Q: The target is a myelin P2-like protein from Comatulida: MPSADKFVGVYGLHKSENFDEYMKALGVGMILRNLGNTAKPTLTVTANGDSLKFFSQTTLKNTTIEFTIGKEAESSTMDGRKIKSTVVWDGEKLKEVQVSVDGKGKTTTIEREMNDEGDLVITCTVDNIVGVRVYRKK

The starting design is an 80-residue minibinder: VHHFSEAEYETILDEAEFLLKAARRILRTKRDTLSPERYRKVEDLEREIEEIYNELKRTKSVTPRLVRRLRRAAEELIRV

In silico complex, binder last:
């Protein structure tokens, strides 16, 4: 059984690939996309059993994502969709499929994993567009 | 010559409002943690963003120049 404890840490954004196209596909405006492309958030991950908290800090906004693995929850995405999702283990990865509550928003997939260098890799997918964010421990 | 759609205008207006609120939150909450120089920079940025936001609201339109001003102000704000 994989352990959520492996994700715990304080990270800085190390690398971002194709995130502009991901945000654009979700209808994020040009100003906020530019900020998302250039921001270097600090990401603090804590765990309590199967519950995880991802606390992202930037100059402009702090955000918190919390979930319990295996438990369906409703939340809002950064682009404003109201979604239902369940975060589950897929091997060593946490996989989340975010489905619009009203049926009108796009479906997105979020995968979270550790690479061999101890980085937190978050992969976001919409409309076959794949954005990748790599967070490295501070 | 580029014309911004009504949907693009509404999005840019929302982004300006978001940035204005962010600048004001920094001014309200970070006075004691920012250097005087950085705090003054945020004051100048809040004023610039407010001017842009008010112009968007008044004219109900957006120009490429106004977008460039907003983008620059946003980039400077996030680096404070």
């Amino acid at each position: 059984m994989p352990s959520a404890d492996k994700f715990v840490g304080v990270y800085g954004l190390h690398k971002s690939e194709n995130f502009d196209e991901y945000m654009k596909a979700l209808g994020v405006g040009m100003i906020l996309r530019n900020l998302g492309n250039t921001a270097k958030p600090t990401l603090t991950v804590t765990a309590n059993g199967d519950s995880l908290k991802f606390f992202s800090q930037t100059t402009l906004k702090n955000t918190t994502i919390e979930f319990t693995i295996g438990k369906e929850a409703e939340s809002s995405t950064m682009d404003g969709r109201k979604i239902k999702s369940t975060v589950v283990w897929d091997g060593e990865k946490l996989k989340e499929v975010q489905v619009s509550v009203d049926g009108k928003g796009k479906t997105t997939t979020i995968e979270r994993e550790m690479n061999d260098e101890g980085d937190l890799v978050i992969t976001c997918t919409v409309d076959n567009i794949v954005g990748v964010r790599v967070y490295r421990k501070k | 010559v580029h014309h911004f759609s009504e949907a693009e205008y509404e999005t840019i207006l929302d982004e300006a409002e978001f940035l204005l609120k962010a600048a004001r939150r920094i001014l309200r909450t970070k006075r004691d943690t920012l250097s005087p120089e950085r705090y003054r920079k945020v004051e100048d940025l809040e004023r610039e963003i407010e001017e842009i936001y008010n112009e968007l609201k008044r004219t109900k339109s957006v120009t490429p120049r106004l977008v460039r001003r907003l983008r620059r102000a946003a980039e400077e704000l996030i680096r404070v």

Where do they meet?

A: Binder helices 1 and 3 cover a largely hydrophobic target helix, including M30, I31, L32, N34, L35 and T38, along with flanking loop residues and target T59, L60 and K61. All structures and outcomes here are computed predictions, with no laboratory measurement. Each candidate is compared with its parent, the best design so far.

Q: Is A to I at position 22 a gain or a loss for binding?

A: A predicted loss. Either residue on helix 1 rests against target L60, but binder R25 loses its hydrogen bond to that residue's backbone. The added bulk may push the loop away.

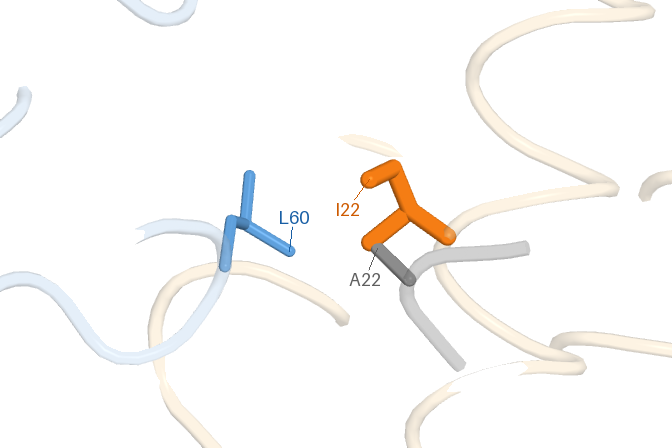
A to I at position 22 beside target L60, with the old side chain gray, the new one orange and target residues blue. Here and below, any dashes link polar atoms that lie close in one sampled model; the text goes by what most predictions agree on, which may be fewer bonds.

Q: Should E to R at position 75 be avoided?

A: Not necessarily; it is predicted to be neutral, so the parent stays. This helix 3 position gives up a hydrogen bond to target N34 and only grazes target L35, while binder F4 gains contact with target M30, perhaps compensating.

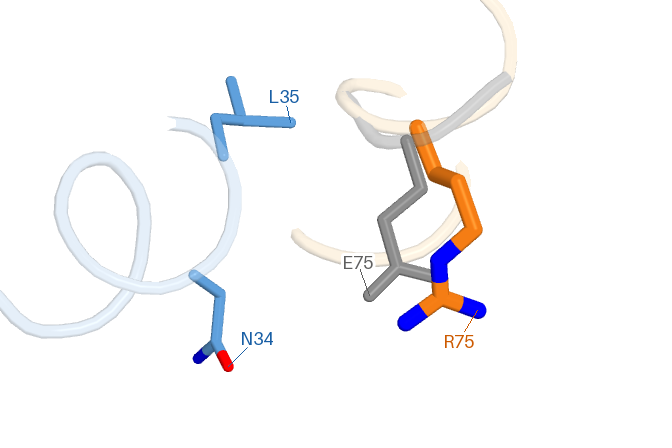
E to R at position 75, with target N34 and L35.

Q: Following E to Q at position 15 and F to W at position 18, how does the candidate compare?

A: It is predicted to bind far worse, with no reliable placement. In the parent's helix 1, E15 hydrogen-bonds to the backbone of target I31 and L32, and F18 lies against target L32, L60 and K61. Lost charge or a larger ring could be responsible.

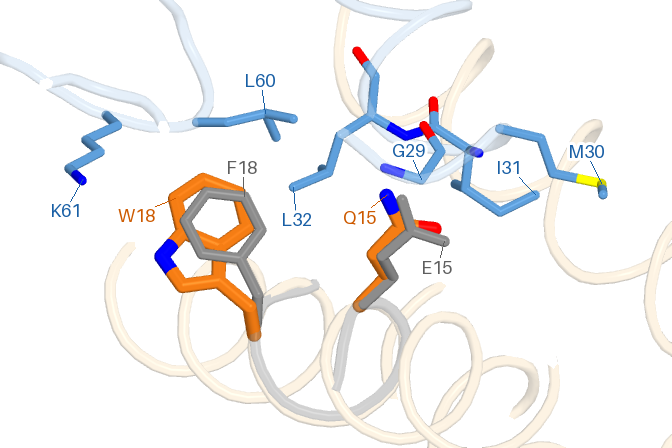
E to Q at position 15 and F to W at position 18, overlaid on the parent's pose near target I31, L32, L60 and K61.

Q: Is binding diminished by E to S at position 15 with I to N at position 78?

A: Yes, sharply, in the prediction, and the pose is uncertain. Serine may be too short for glutamate's backbone bonds, while asparagine on helix 3 may not replace isoleucine's packing against target L35, A39 and L60.

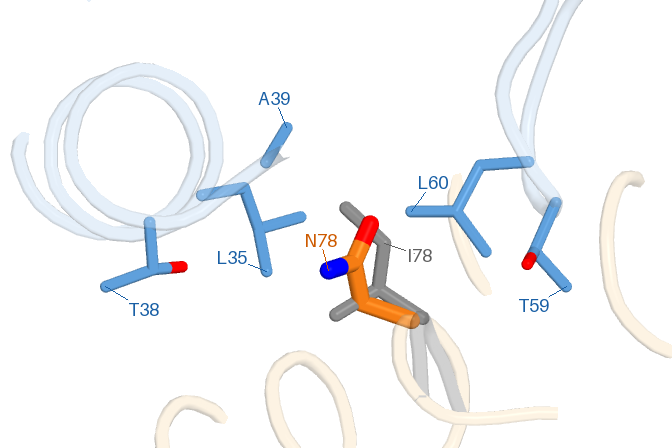
I to N at position 78, overlaid on the parent's pose near target L35, A39 and L60.

Q: What is the net effect of A to L at position 22?

A: A net loss in modelled binding. Leucine fails to hold alanine's contact with target L60, and binder R25 again loses its backbone bond. Both larger residues suggest that space here is limited.

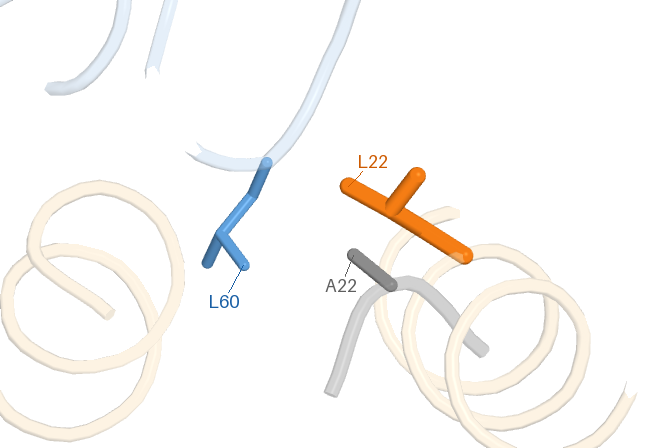
A to L at position 22, with target L60.

Q: Would you call A to G at position 74 a gain or a loss?

A: A large predicted gain, making this the parent. Removing the methyl group on helix 3 leaves only a faint contact with target L35. Binder F4 gains contact with target M30, while binder A22 leaves target L60. The helices may settle differently, but these contacts do not explain so large a gain.

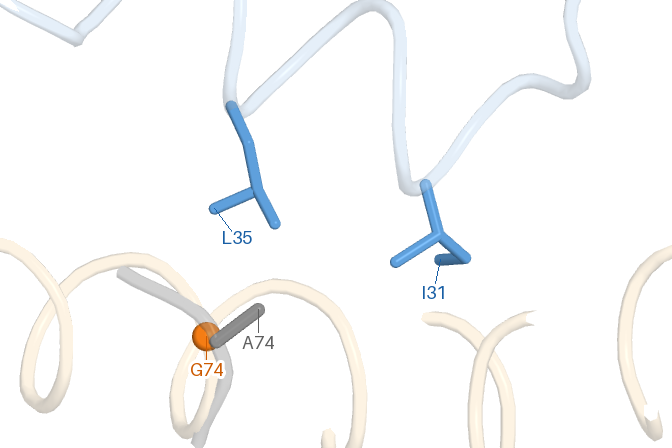
A to G at position 74, with target I31 and L35.

Q: Should R to L at position 71 with I to Q at position 78 be avoided?

A: No, the pair boosts predicted binding and is carried forward. Leucine keeps arginine's contact with target I31 and adds target N34. Glutamine retains isoleucine's contacts with target A39, T59 and L60, meets target L35, and hydrogen-bonds to its backbone and to target T38. Binder F4 leaves target M30. An amide seems suited to this helix end, though neither mutation is tested alone.

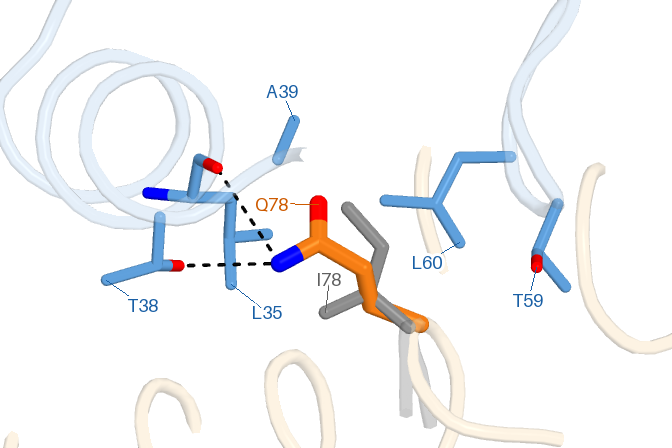
I to Q at position 78, with target L35, T38, A39, T59 and L60.

Q: After E to D at position 15 and Q to E at position 78, how does binding compare?

A: It is expected to be far weaker than the parent's. The shorter aspartate still bonds to target I31 and L32 but loses G29. Glutamate lacks glutamine's hydrogen-bond donor, which may explain its lost bonds to target L35 and T38. Binder L71 also parts from target I31.

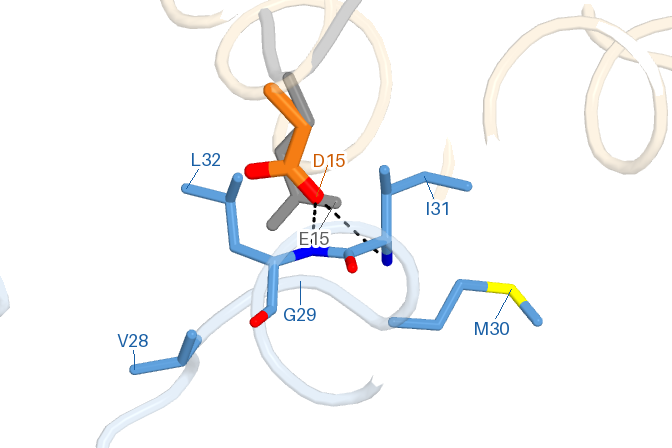
E to D at position 15, with target G29, I31 and L32.

Q: Does A to I at position 22 with Q to M at position 78 diminish binding?

A: Yes, predicted binding falls steeply. Methionine touches target L35 and L60 but lacks glutamine's side-chain hydrogen bonds. Isoleucine, like alanine, meets target L60, yet binder R25 loses its bonds to target T59 and L60, and binder F18 leaves target K61. Both mutations may contribute.

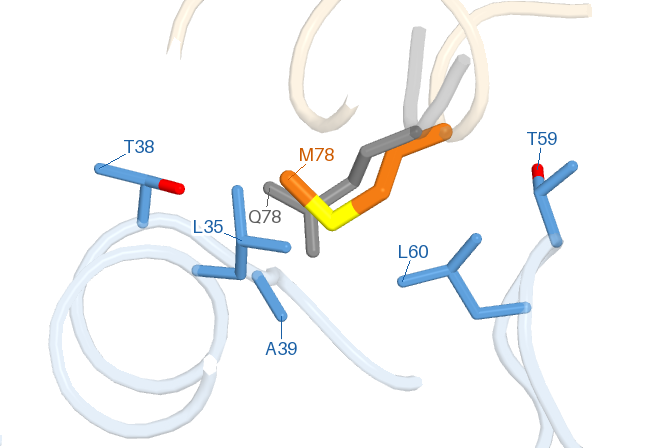
Q to M at position 78, with target L35, T38 and L60.

Q: What is the net effect of L to H at position 19 with E to Q at position 75?

A: A large predicted loss, with no dependable pose. The parent's L19, on helix 1, sits against target L35, while its E75 only brushes target N34 and L35. Polar histidine may suit that greasy surface poorly, but the effects cannot be separated.

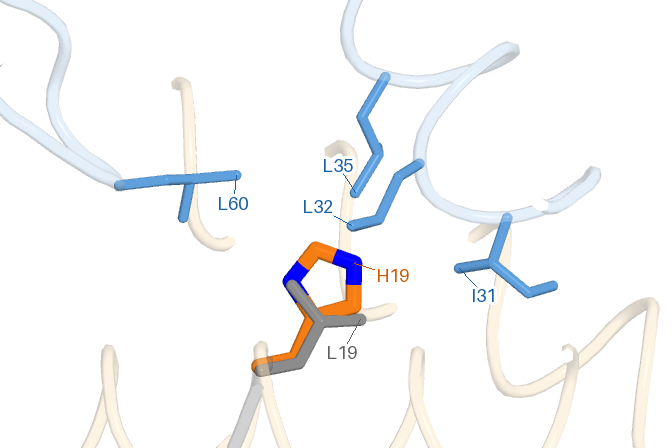
L to H at position 19, overlaid on the parent's pose near target I31, L32, L35 and L60.

Q: Is E to A at position 15 with G to M at position 74 a gain or a loss?

A: A heavy computed loss, leaving the placement unresolved. Alanine cannot make glutamate's bonds to the target backbone, and methionine may crowd target L35, which glycine scarcely reaches.

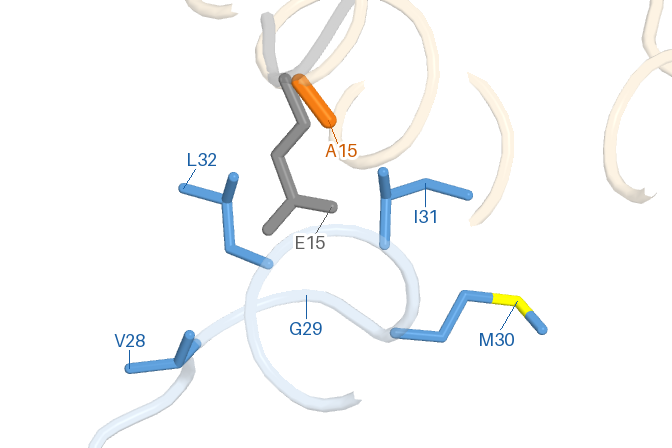
E to A at position 15, overlaid on the parent's pose near target G29, I31 and L32.

Q: Should Q to N at position 78 with V to I at position 80 be avoided?

A: Yes, predicted binding drops greatly, and no trustworthy pose emerges. The shorter amide may not reach target L35 and T38. The parent's terminal V80 only skims target T59, but its mutation could also matter.

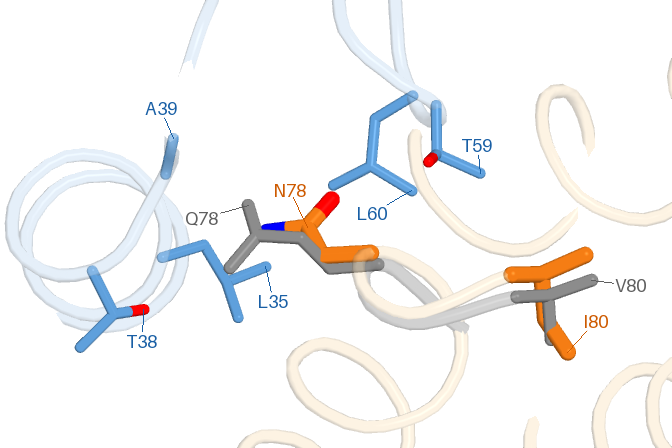
Q to N at position 78 and V to I at position 80, overlaid on the parent's pose near target L35, T38 and T59.

Q: With I to L at position 12 and E to S at position 15, how does the candidate compare?

A: It is predicted to bind far worse and cannot be placed reliably. The parent's I12, on helix 1, hardly meets target M30, so losing glutamate's backbone bonds is the likelier cause, though unproven.

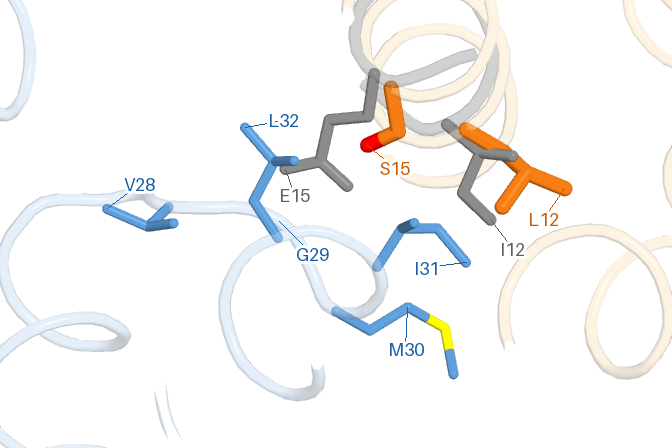
I to L at position 12 and E to S at position 15, overlaid on the parent's pose near target G29, M30, I31 and L32.

Q: Is binding diminished by E to V at position 15 alone?

A: Yes, severely, according to the prediction, and the pose is unclear. Glutamate bonds to the backbone of target G29, I31 and L32, at the start of the helix. Exposed backbone NH groups at a helix start favor a carboxylate, so binder E15 probably forms a cap that valine cannot.

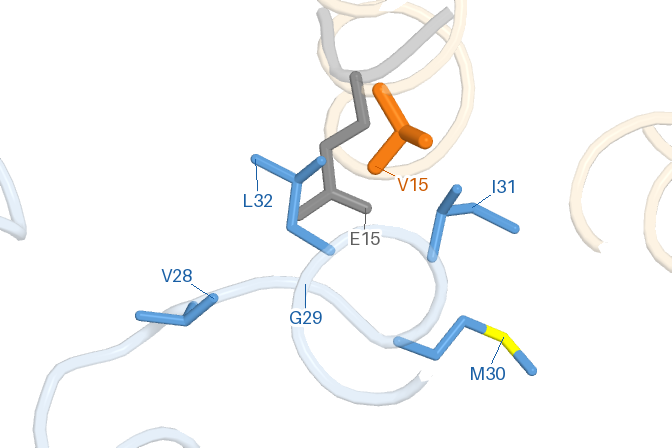
E to V at position 15, overlaid on the parent's pose near target G29, I31 and L32.

Q: What is the net effect of E to S at position 51 with E to Y at position 75?

A: A net gain in predicted binding, and both are kept. Where glutamate makes only glancing contact, tyrosine lies across target N34, L35 and T38 and hydrogen-bonds to N34, although binder Q78 stops packing against target L35. Position 51, on helix 2, has no lasting target contact before or after, so tyrosine is the likelier contributor, without being isolated.

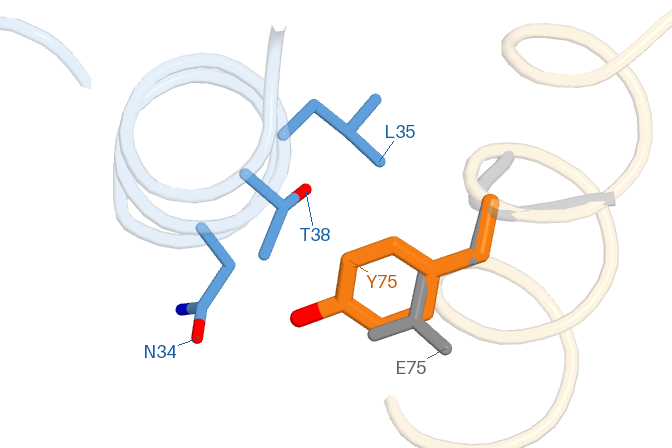
E to Y at position 75, with target N34, L35 and T38.

Q: Is R to N at position 25 a gain or a loss?

A: Seemingly neither; the prediction is a wash, and the parent stays. Arginine on helix 1 bonds to the backbone of target T59 and L60, whereas asparagine makes no consistent contact. Those bonds appear dispensable here, so their loss may not explain the results at position 22.

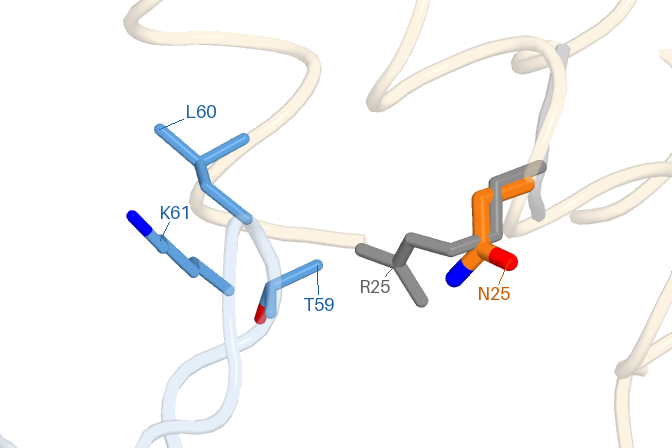
R to N at position 25, with target T59, L60 and K61.

Q: Which design comes out best overall?

A: The one carrying S51, L71, G74, Y75 and Q78, which has a confidently modelled interface and is predicted to bind far better than the start: VHHFSEAEYETILDEAEFLLKAARRILRTKRDTLSPERYRKVEDLEREIESIYNELKRTKSVTPRLVRRLLRAGYELQRV

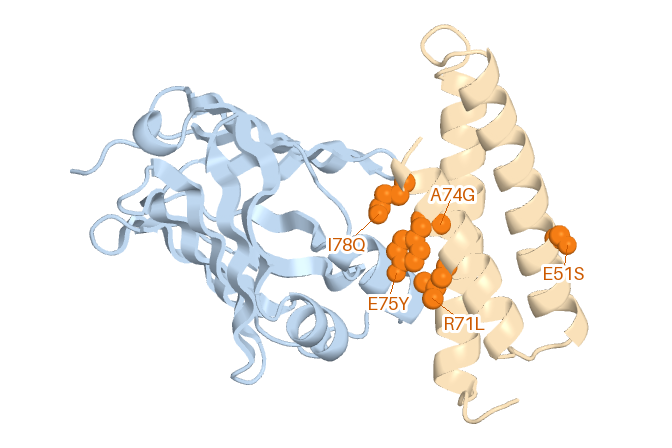
The final complex, with the target pale blue, the binder pale orange and side chains that differ from the start as orange spheres.

Q: What does this target want from a binder?

A: The predictions favor glutamate at binder position 15 to cap the target helix; every candidate replacing it fares far worse. Toward that helix's other end, they favor glutamine at 78, bonding to target L35 and T38, and tyrosine at 75, covering target N34, though each arrives with another mutation.

Hydrophobic side chains supply most of the rest: binder I12, V67, L70 and L71 around target M30 and I31, and binder F18, L19 and L77 around target L32, L35 and L60. Small residues are preferred at binder positions 22 and 74, alanine and glycine respectively. The predictions argue against replacing E15 or enlarging A22 and, on evidence from paired mutations only, against a polar residue at 19 or a shorter, charged or nonpolar substitute for Q78.